Researcher: Here is the chemical problem. This face of the target, a bacterial DUF234 domain-containing protein, is built mostly from helices and crowded with greasy side chains: F22, F25, W26, F54, F57 and V61 among them. Charged residues are scattered through it, including R34, E38, D55, R115 and R149. A binder has to bury the grease without leaving a charge badly matched. Ours is a 63-residue minibinder with three helices.
Target sequence: MPVTESQPHKSRRGLYRLRDHFFRFWFRFVHPNRSLLERGGGQAALEGLVAPQFDLFTGPVFEEVCCQFLWRLGLRGELPFVPLRVGGWWQANEEIDLVAVGQDAALLAECKWSRRPVGLDILRDLEHKASLASREMDGRSIFFGLCARSCFTPQVEEEAAQRDDLFLFDLPRIIEG
Starting binder: DIRRDFLIFLRMLRFLLGDRSDEVRDPFDMDRDLFLPGAGSSRRYSADDIDDFFDRFRRFFRR

This is the structural model for those sequences.
């Protein structure tokens, strides 16, 4: 359900979502391989069974972490506005990982769980999606965010330094914030 | 290195636990016996129960 639709979720659902990710991991990787793991085969399981699919598995976890991070930033006054809703946005064949919607502003963010640095192509794609979502933004001031597992290319960092509507969040900042 | 990635994953799960403020009773009915046979089921999880679960989970993978 897009974040632009109503249904504010209360903070008590955070434990519910944590449980879902934990048990997703458990039933995908741990439960089916109990015999191996009980015999001390944890390293073999990590390398052979978990590693090939772990980036794909972890992406949704990272998105949820980024969502809670944006809430924390907004409530601490570290965003240009206080968000009233944070969640995903989608329309037809397009989606934005996170949209934080305030009264007179919104922040649109992409969350990249990738070992590659986040480059300008990701930023330009996000900006294009913002133009597609402009009707639902209803005249709000638009800000952009990039949340990265790894880092950003020098070009993205230079652009962020020259504009005040683009926020870069790397993994240490997100986890420690 | 998958081991490092896994530790980061566990750190993210702890992040999703939220801070130490307001204890919110989690209404999930997940059976803890999947990890420790004989532990009660259908109880409400507390933050301490979840931390204990993660600690056992981490130890299980470090062996």

Modeller: One caution first: every structure and verdict here is a structure prediction model's opinion of the interface, and nothing has been measured at the bench. The starting binder is the first incumbent, and each variant is judged against the incumbent of the moment.

Researcher: Start with D5H plus D26G. On helix 1, D5 lies against target F54 and pairs with target R115 and R149, though target D55 is close by with the same charge. D26, on helix 2, touches target L15. How does binding shift, if at all?

Modeller: It is predicted to shift downward, so the incumbent stays. The model doesn't settle on a placement for this variant, so its new contacts can't be read. A likely factor is the loss of a full negative charge facing two arginines, but D26G came along and the two aren't separated.

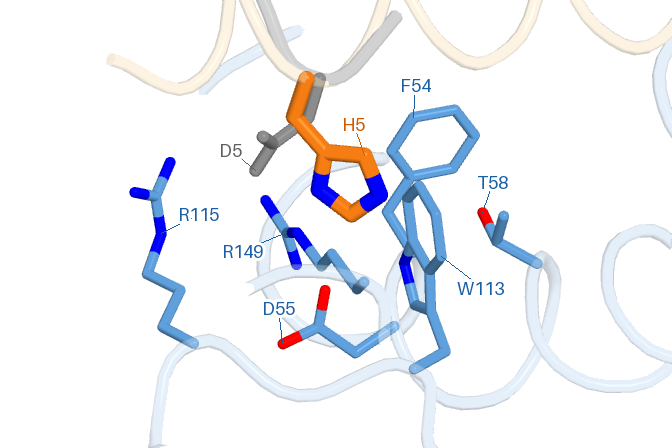
The D5H swap, with the old side chain in gray, the new one in orange, and target residues including F54, D55, R115 and R149 in blue. Each close-up shows one of several predicted models, with close polar atoms joined by dashes; the text goes by what most predictions agree on, which may be fewer bonds.

Researcher: Next, F6N, F9P, F53H and R63W together. F6 covers target F25 and L46, F9 sits among target F25, F54, F57 and V61, and F53 on helix 3 meets target F22. R63, at the tail, has no steady partner. Briefly, what happens to binding?

Modeller: The prediction is that this impairs it, and the incumbent stays. Again no dependable placement emerges. Proline tends to break a helix, and F9 is well inside one, so that swap is a plausible culprit. The polar replacements at 6 and 53 could contribute too.

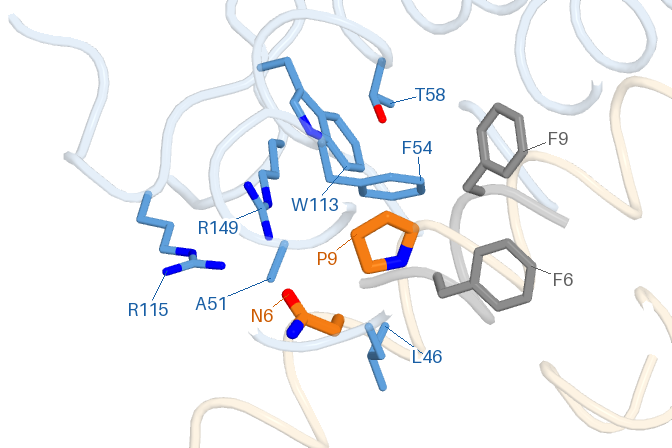
The F9P and F6N swaps near target L46, A51 and F54.

Researcher: Now R3E, F15Y, L17F and M30F. R3 only grazes target Q43 and L46. F15 is buried against target V65, Q68, F69, R72 and I175, L17 touches target L15 and L18, and M30 touches nothing steadily. Is this variant predicted to beat the incumbent?

Modeller: No, it comes out roughly equal, and the incumbent stays. The model is unsure where the variant sits, so the contacts don't explain the tie. At most, F15Y and L17F both keep a large, mostly greasy side chain.

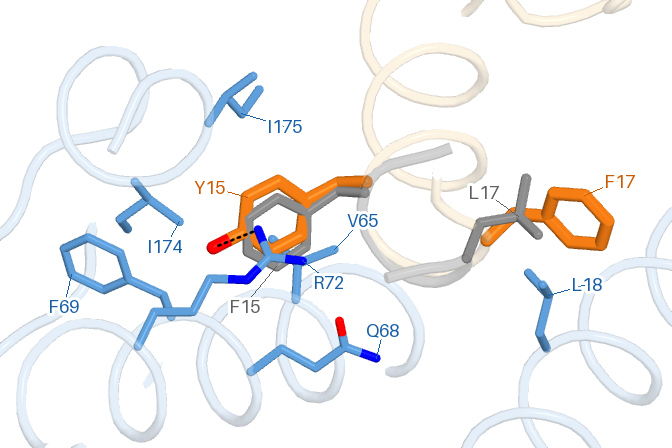
The F15Y and L17F swaps, with target L18, V65, F69, R72 and I175 among the residues drawn.

Researcher: What about I8L with M12F? I8 makes slight contact with target W113, L171 and I175, while M12 fills a space between target V61, F62, V65 and W113. Does binding shift?

Modeller: Downward, as modelled, and the incumbent stays. No new contacts can be trusted here. Both swaps stay hydrophobic, so greasiness alone isn't the issue; perhaps the stiffer ring of phenylalanine fits less well than flexible methionine.

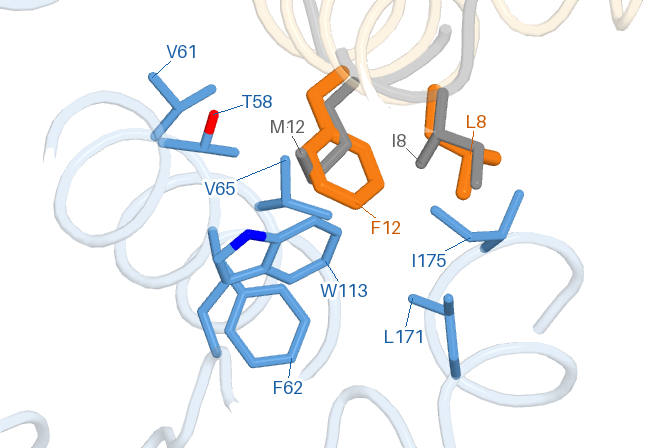
The M12F and I8L swaps beside target V61, F62, V65, W113 and L171.

Researcher: Then F9D, L16I and M30A. F9 still has its four greasy partners, F25, F54, F57 and V61 on the target. L16 lies against target L18, E64 and V65, and M30 is still idle. Briefly, the effect on binding?

Modeller: Impairs it, by prediction; the incumbent stays. The placement is unresolved, but a charged aspartate among aromatic and aliphatic neighbors would pay a burial cost, which probably matters. L16I can't be cleared of blame.

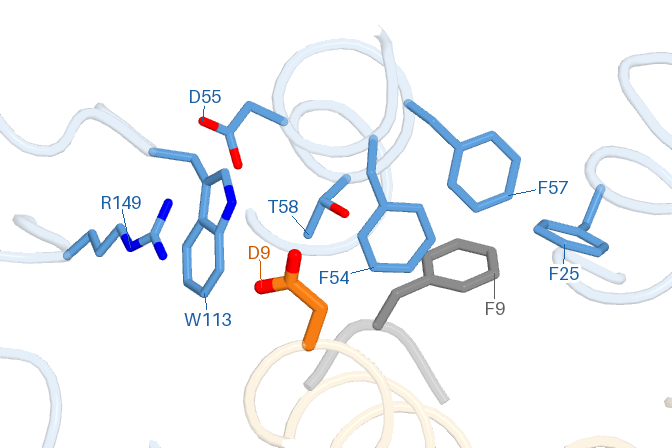
The F9D swap, with target F25, F54, D55 and F57 among the residues drawn.

Researcher: Try F28W, M30K, F61D and R63Q. Of these four, only F61, late in helix 3, has a steady contact, with target L46. Is the variant expected to improve on the incumbent?

Modeller: No, the two are predicted to be about level, so the incumbent stays. The new contacts are too uncertain to read. Since the old residues touched so little, there may have been little to lose.

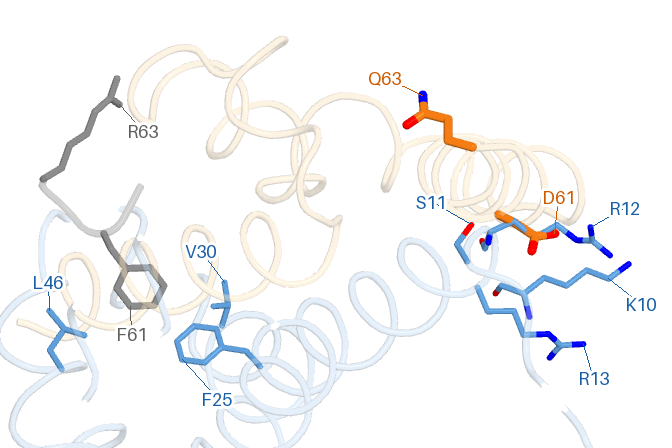
The F61D and R63Q swaps, with the variant laid onto the earlier design's pose near target F25, V30 and L46.

Researcher: Now D31L on helix 2 with A47I on helix 3. Neither old residue has a steady target contact. How does binding shift?

Modeller: Upward, and by a large margin in the predictions. This variant becomes the incumbent. L31 now lies on target F22, F25 and W26, while I47 rests on target R34 and E38, with its backbone hydrogen-bonded to E38. The whole pose moves: F35 gains target F25, F29 and V30, and F57 gives up F25. Trading a charge for a greasy side chain beside three aromatic rings is a likely part of the gain, though the two swaps weren't tested apart.

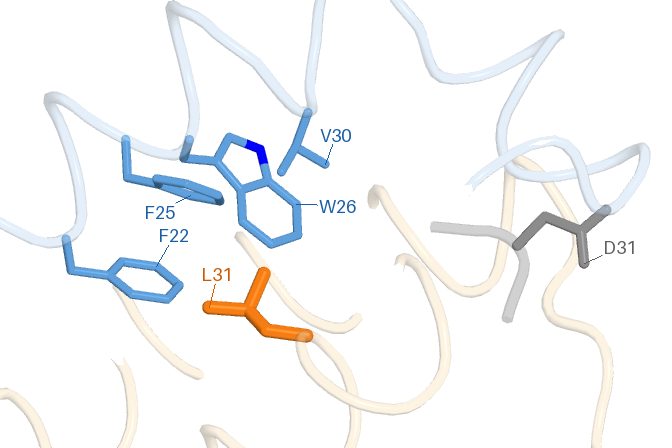
The D31L swap, with the old binder laid onto the new pose around target F22, F25, W26 and V30.

Researcher: On that new incumbent, F15W and P37Q. F15 keeps its partners V65, Q68, F69, R72 and I175 on the target, and its backbone now hydrogen-bonds to R72. P37, in a loop, barely reaches target G40 and Q43. Briefly, what happens to binding?

Modeller: It is predicted to be badly impaired, so the incumbent stays. The model loses a clear placement. Tryptophan is bulkier than phenylalanine and may not fit a spot already lined on several sides, but P37Q is in the mix too.

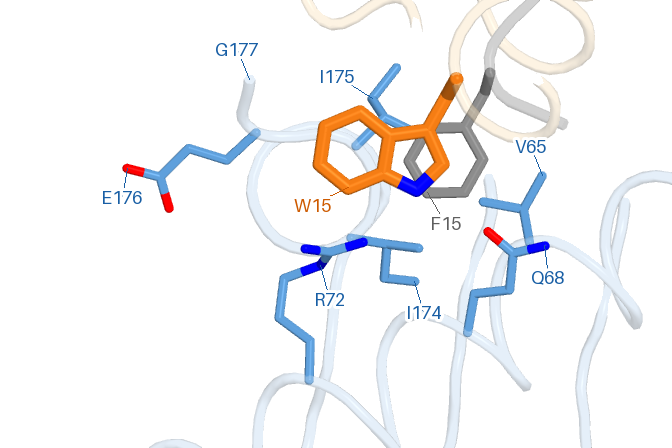
The F15W swap beside target V65, Q68, R72 and I175.

Researcher: L36F, R44Y and F57R next. L36 touches target L46, R44 grazes target E38 and G40, and F57 on helix 3 lies on target F22. Is this a predicted improvement?

Modeller: No, a step backward, and the incumbent stays. R57 leaves F22 for target L15, F36 only grazes L46, and Y44 only brushes target W26 and R34. I47 loses R34 and its backbone hydrogen bond to E38, though it picks up target F27, and I50 gains target F22 and F23. F35 drops F29. Putting a charge where an aromatic ring met F22 is the likeliest weakness, but that is an inference from a triple swap.

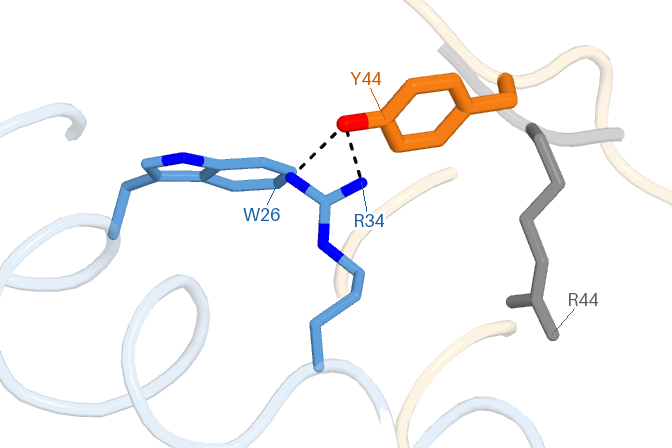
The R44Y swap, with the old binder laid onto the new pose near target W26 and R34.

Researcher: Then F6L, L17F and F53M, all greasy for greasy. F6 covers target F25 and L46, L17 touches target L18, and F53 now meets target F22 and W26. Any shift in binding?

Modeller: None to speak of in the predictions; the incumbent stays. L6 keeps both F25 and L46, F17 keeps L18, and M53 keeps W26 but not F22. F9 also picks up target T58. Hydrophobic contact is largely preserved, which fits the tie.

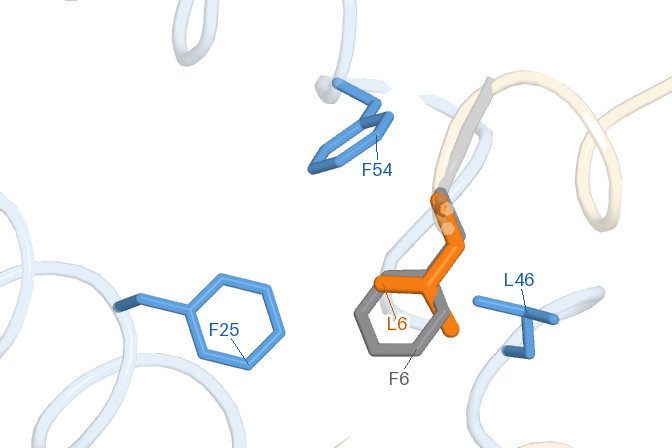
The F6L swap against target F25, L46 and F54.

Researcher: F15Y returns, now with I47D, I50V and D51Y. F15 and I47 have the contacts you described. I50 lies on target W26 and R34, and D51 forms a salt bridge with R34. Briefly, binding?

Modeller: Strongly impaired, according to the model, so the incumbent stays. Y15 holds most of its neighbors, losing Q68 and gaining a hydrogen bond to R72. D47 makes its own salt bridge to R34, V50 keeps only W26, and Y51 finds no steady partner. R11 also pairs with target E176. The negative charge has in effect moved from 51 to 47 at the cost of greasy contact, which may be the problem. F15Y looks a less likely cause, having been in an earlier variant that broke even.

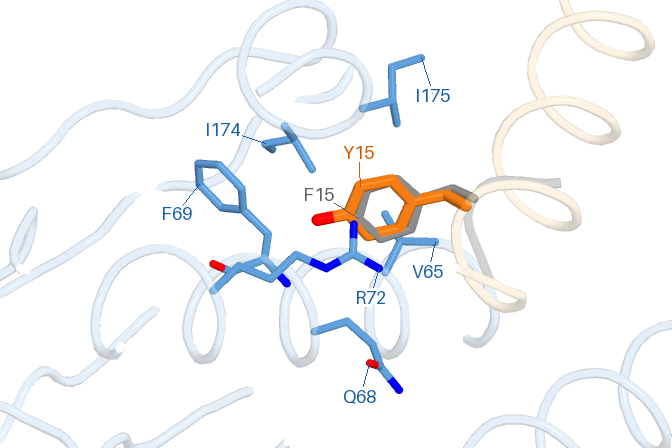
The F15Y swap beside target V65, Q68, F69, R72 and I175.

Researcher: Now R3D, V24F and M30F. R3 barely touches target Q43 and L46, and neither V24 nor M30 has a steady contact. Is it predicted to be better than the incumbent?

Modeller: Yes, an improvement, and it takes over as the incumbent. D3 hydrogen-bonds to Q43, and F30 now lies on target W26, while F24 still touches nothing. R44 rests on target R39 and hydrogen-bonds to its backbone. A new aromatic contact with W26 is a reasonable part of the explanation, but no swap is isolated.

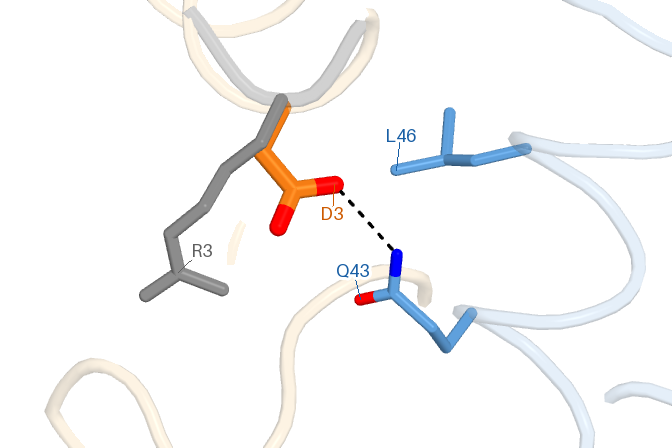
The R3D swap near target Q43 and L46.

Researcher: R11K, L17A, F53Y and R59D follow. R11 touches target I175, L17 touches L18, F53 touches W26, and R59 touches nothing. Does binding shift?

Modeller: Upward, by prediction, and this becomes the incumbent. Oddly, the swapped positions lose contact: K11 and D59 have no steady partner, while A17 and Y53 only graze L18 and W26. Elsewhere, F24 reaches target L15 and L18 and F28 reaches F22, while R58 lets go of F23 and F61 of L15. The contacts don't clearly account for the gain.

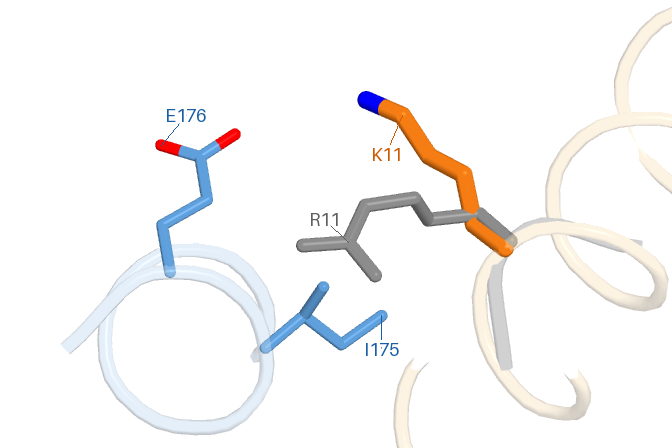
The R11K swap beside target I175 and E176.

Researcher: D3N, L16M and I50T. D3 hydrogen-bonds to target Q43, L16 lies on target L18, E64 and V65, and I50 on target W26 and R34. Briefly, binding?

Modeller: Impaired, as predicted, and the incumbent stays. N3 keeps the bond to Q43, and M16 even gains neighbors, adding target R17, H21 and V61. T50, however, swaps W26 and R34 for contact and hydrogen bonds with E38, and I47 loses both R34 and E38. The smaller, more polar side chain at 50 may be what costs, though the other two swaps can't be excluded.

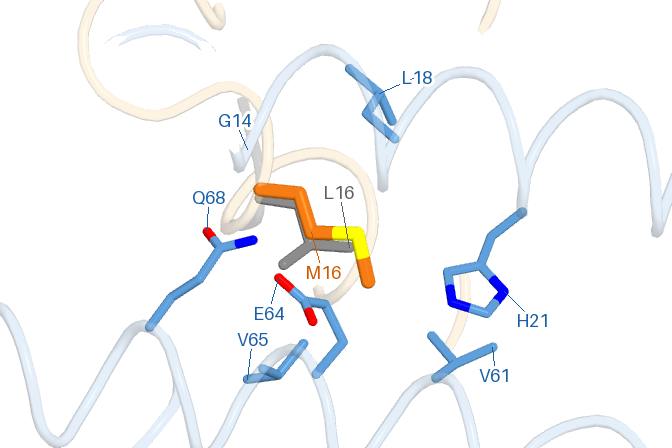
The L16M swap, with target L18, H21, V61, E64 and V65 among the residues drawn.

Researcher: F6I with R44E. F6 still covers target F25 and L46, and R44, in its loop, now just grazes target E38 and R39. Is that an expected improvement?

Modeller: No, a step backward, so the incumbent stays. I6 keeps F25 and L46 and adds F54, yet E44 has no steady contact. I2 loses target E47, K11 regains I175, and I50 gains E38, including a hydrogen bond from its backbone. The contacts don't settle the cause.

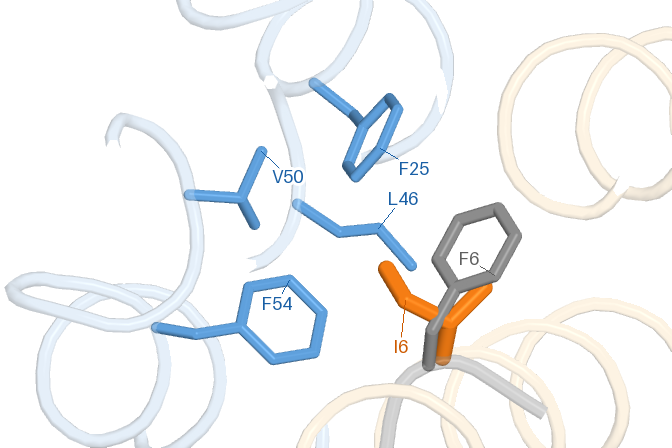
The F6I swap among target F25, L46, V50 and F54.

Researcher: I2M, F24T, F30L and D51S. I2 nestles against target L46, E47, A51 and F54, F24 against L15 and L18, F30 against W26, and D51 pairs with R34. How does binding shift?

Modeller: Sharply downward in the predictions; the incumbent stays. M2 loses E47, T24 touches nothing steadily, L30 holds on to W26, and S51 barely meets R34. M12 also lets go of target V61, and L34 of V30. Losing a salt bridge and an aromatic contact together is a sensible suspicion, not a proven split of the blame.

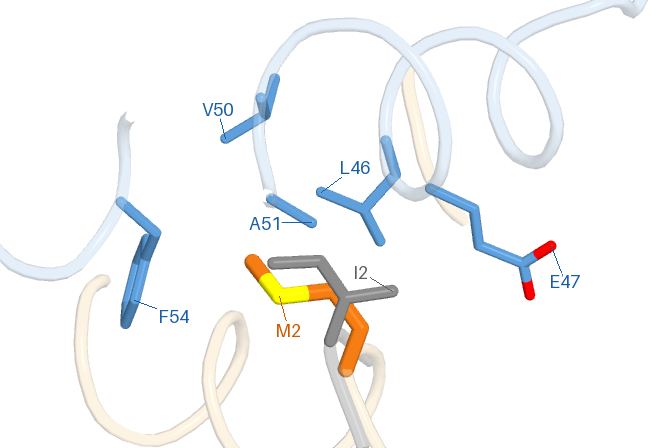
The I2M swap beside target L46, E47, A51 and F54.

Researcher: P27T, A39L, S42G and S46T. P27, on helix 2, touches target F22. A39 and S42 are loop residues without steady contacts, and S46 only grazes target E38. Briefly, binding?

Modeller: Improved, by prediction, and this variant becomes the incumbent. T27 still meets F22, L39 and G42 still touch nothing, and T46 still grazes E38. F57 gains target L18 and R19, while F28 loses F22, L31 loses F25 and L34 loses V30. D3 also ends up near target E47, a like charge. The direct contacts barely change, so they don't explain the gain.

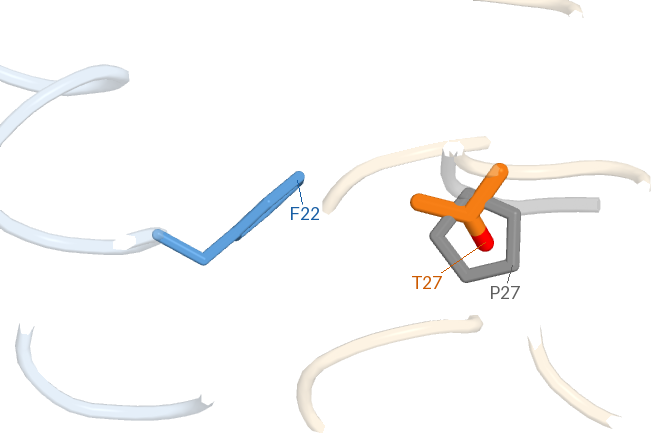
The P27T swap beside target F22.

Researcher: So which design finishes as the overall best?

Modeller: That last one, predicted to be far better than the starting binder, though whether it truly binds is unknown.
Final binder: DIDRDFLIFLKMLRFLAGDRSDEFRDTFDFLRDLFLPGLGSGRRYTIDDIDDYFDRFRDFFRR

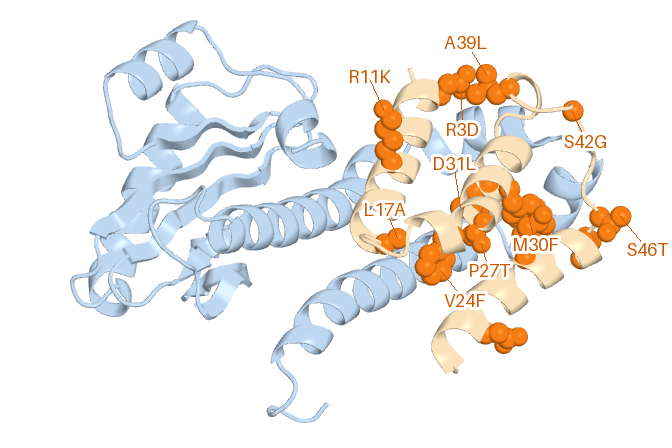
The whole final complex, with the target in pale blue, the binder in pale orange, and side chains that differ from the start as orange spheres.

Researcher: What does this target want from a binder, then?

Modeller: The predictions favor a greasy helix 1. I2, F6, F9, M12, F15 and L16 line target residues from L46 and F54 through V61 to I175. Position 6 seems to accept leucine, but the sets with asparagine or isoleucine there fall back. At 9, proline and aspartate both appear in losing sets, so keep phenylalanine. At 15, tyrosine has a mixed record and tryptophan a poor one. Position 17 is forgiving: phenylalanine breaks even twice, and alanine sits in a winning set.

On helices 2 and 3, the predictions favor hydrophobic side chains at 30, 31, 47, 50 and 57, around target F22, W26 and R34, with aromatics at 30 and 57. Charge belongs at the edges: D5 facing R115 and R149, and D51 facing R34. Every variant that removes either one does worse, always with other swaps present. So avoid charge or proline in the greasy core, extra bulk at 15, and the loss of those two aspartates. Most swaps were tested in groups, so treat each of these as a lead to test singly, not a rule.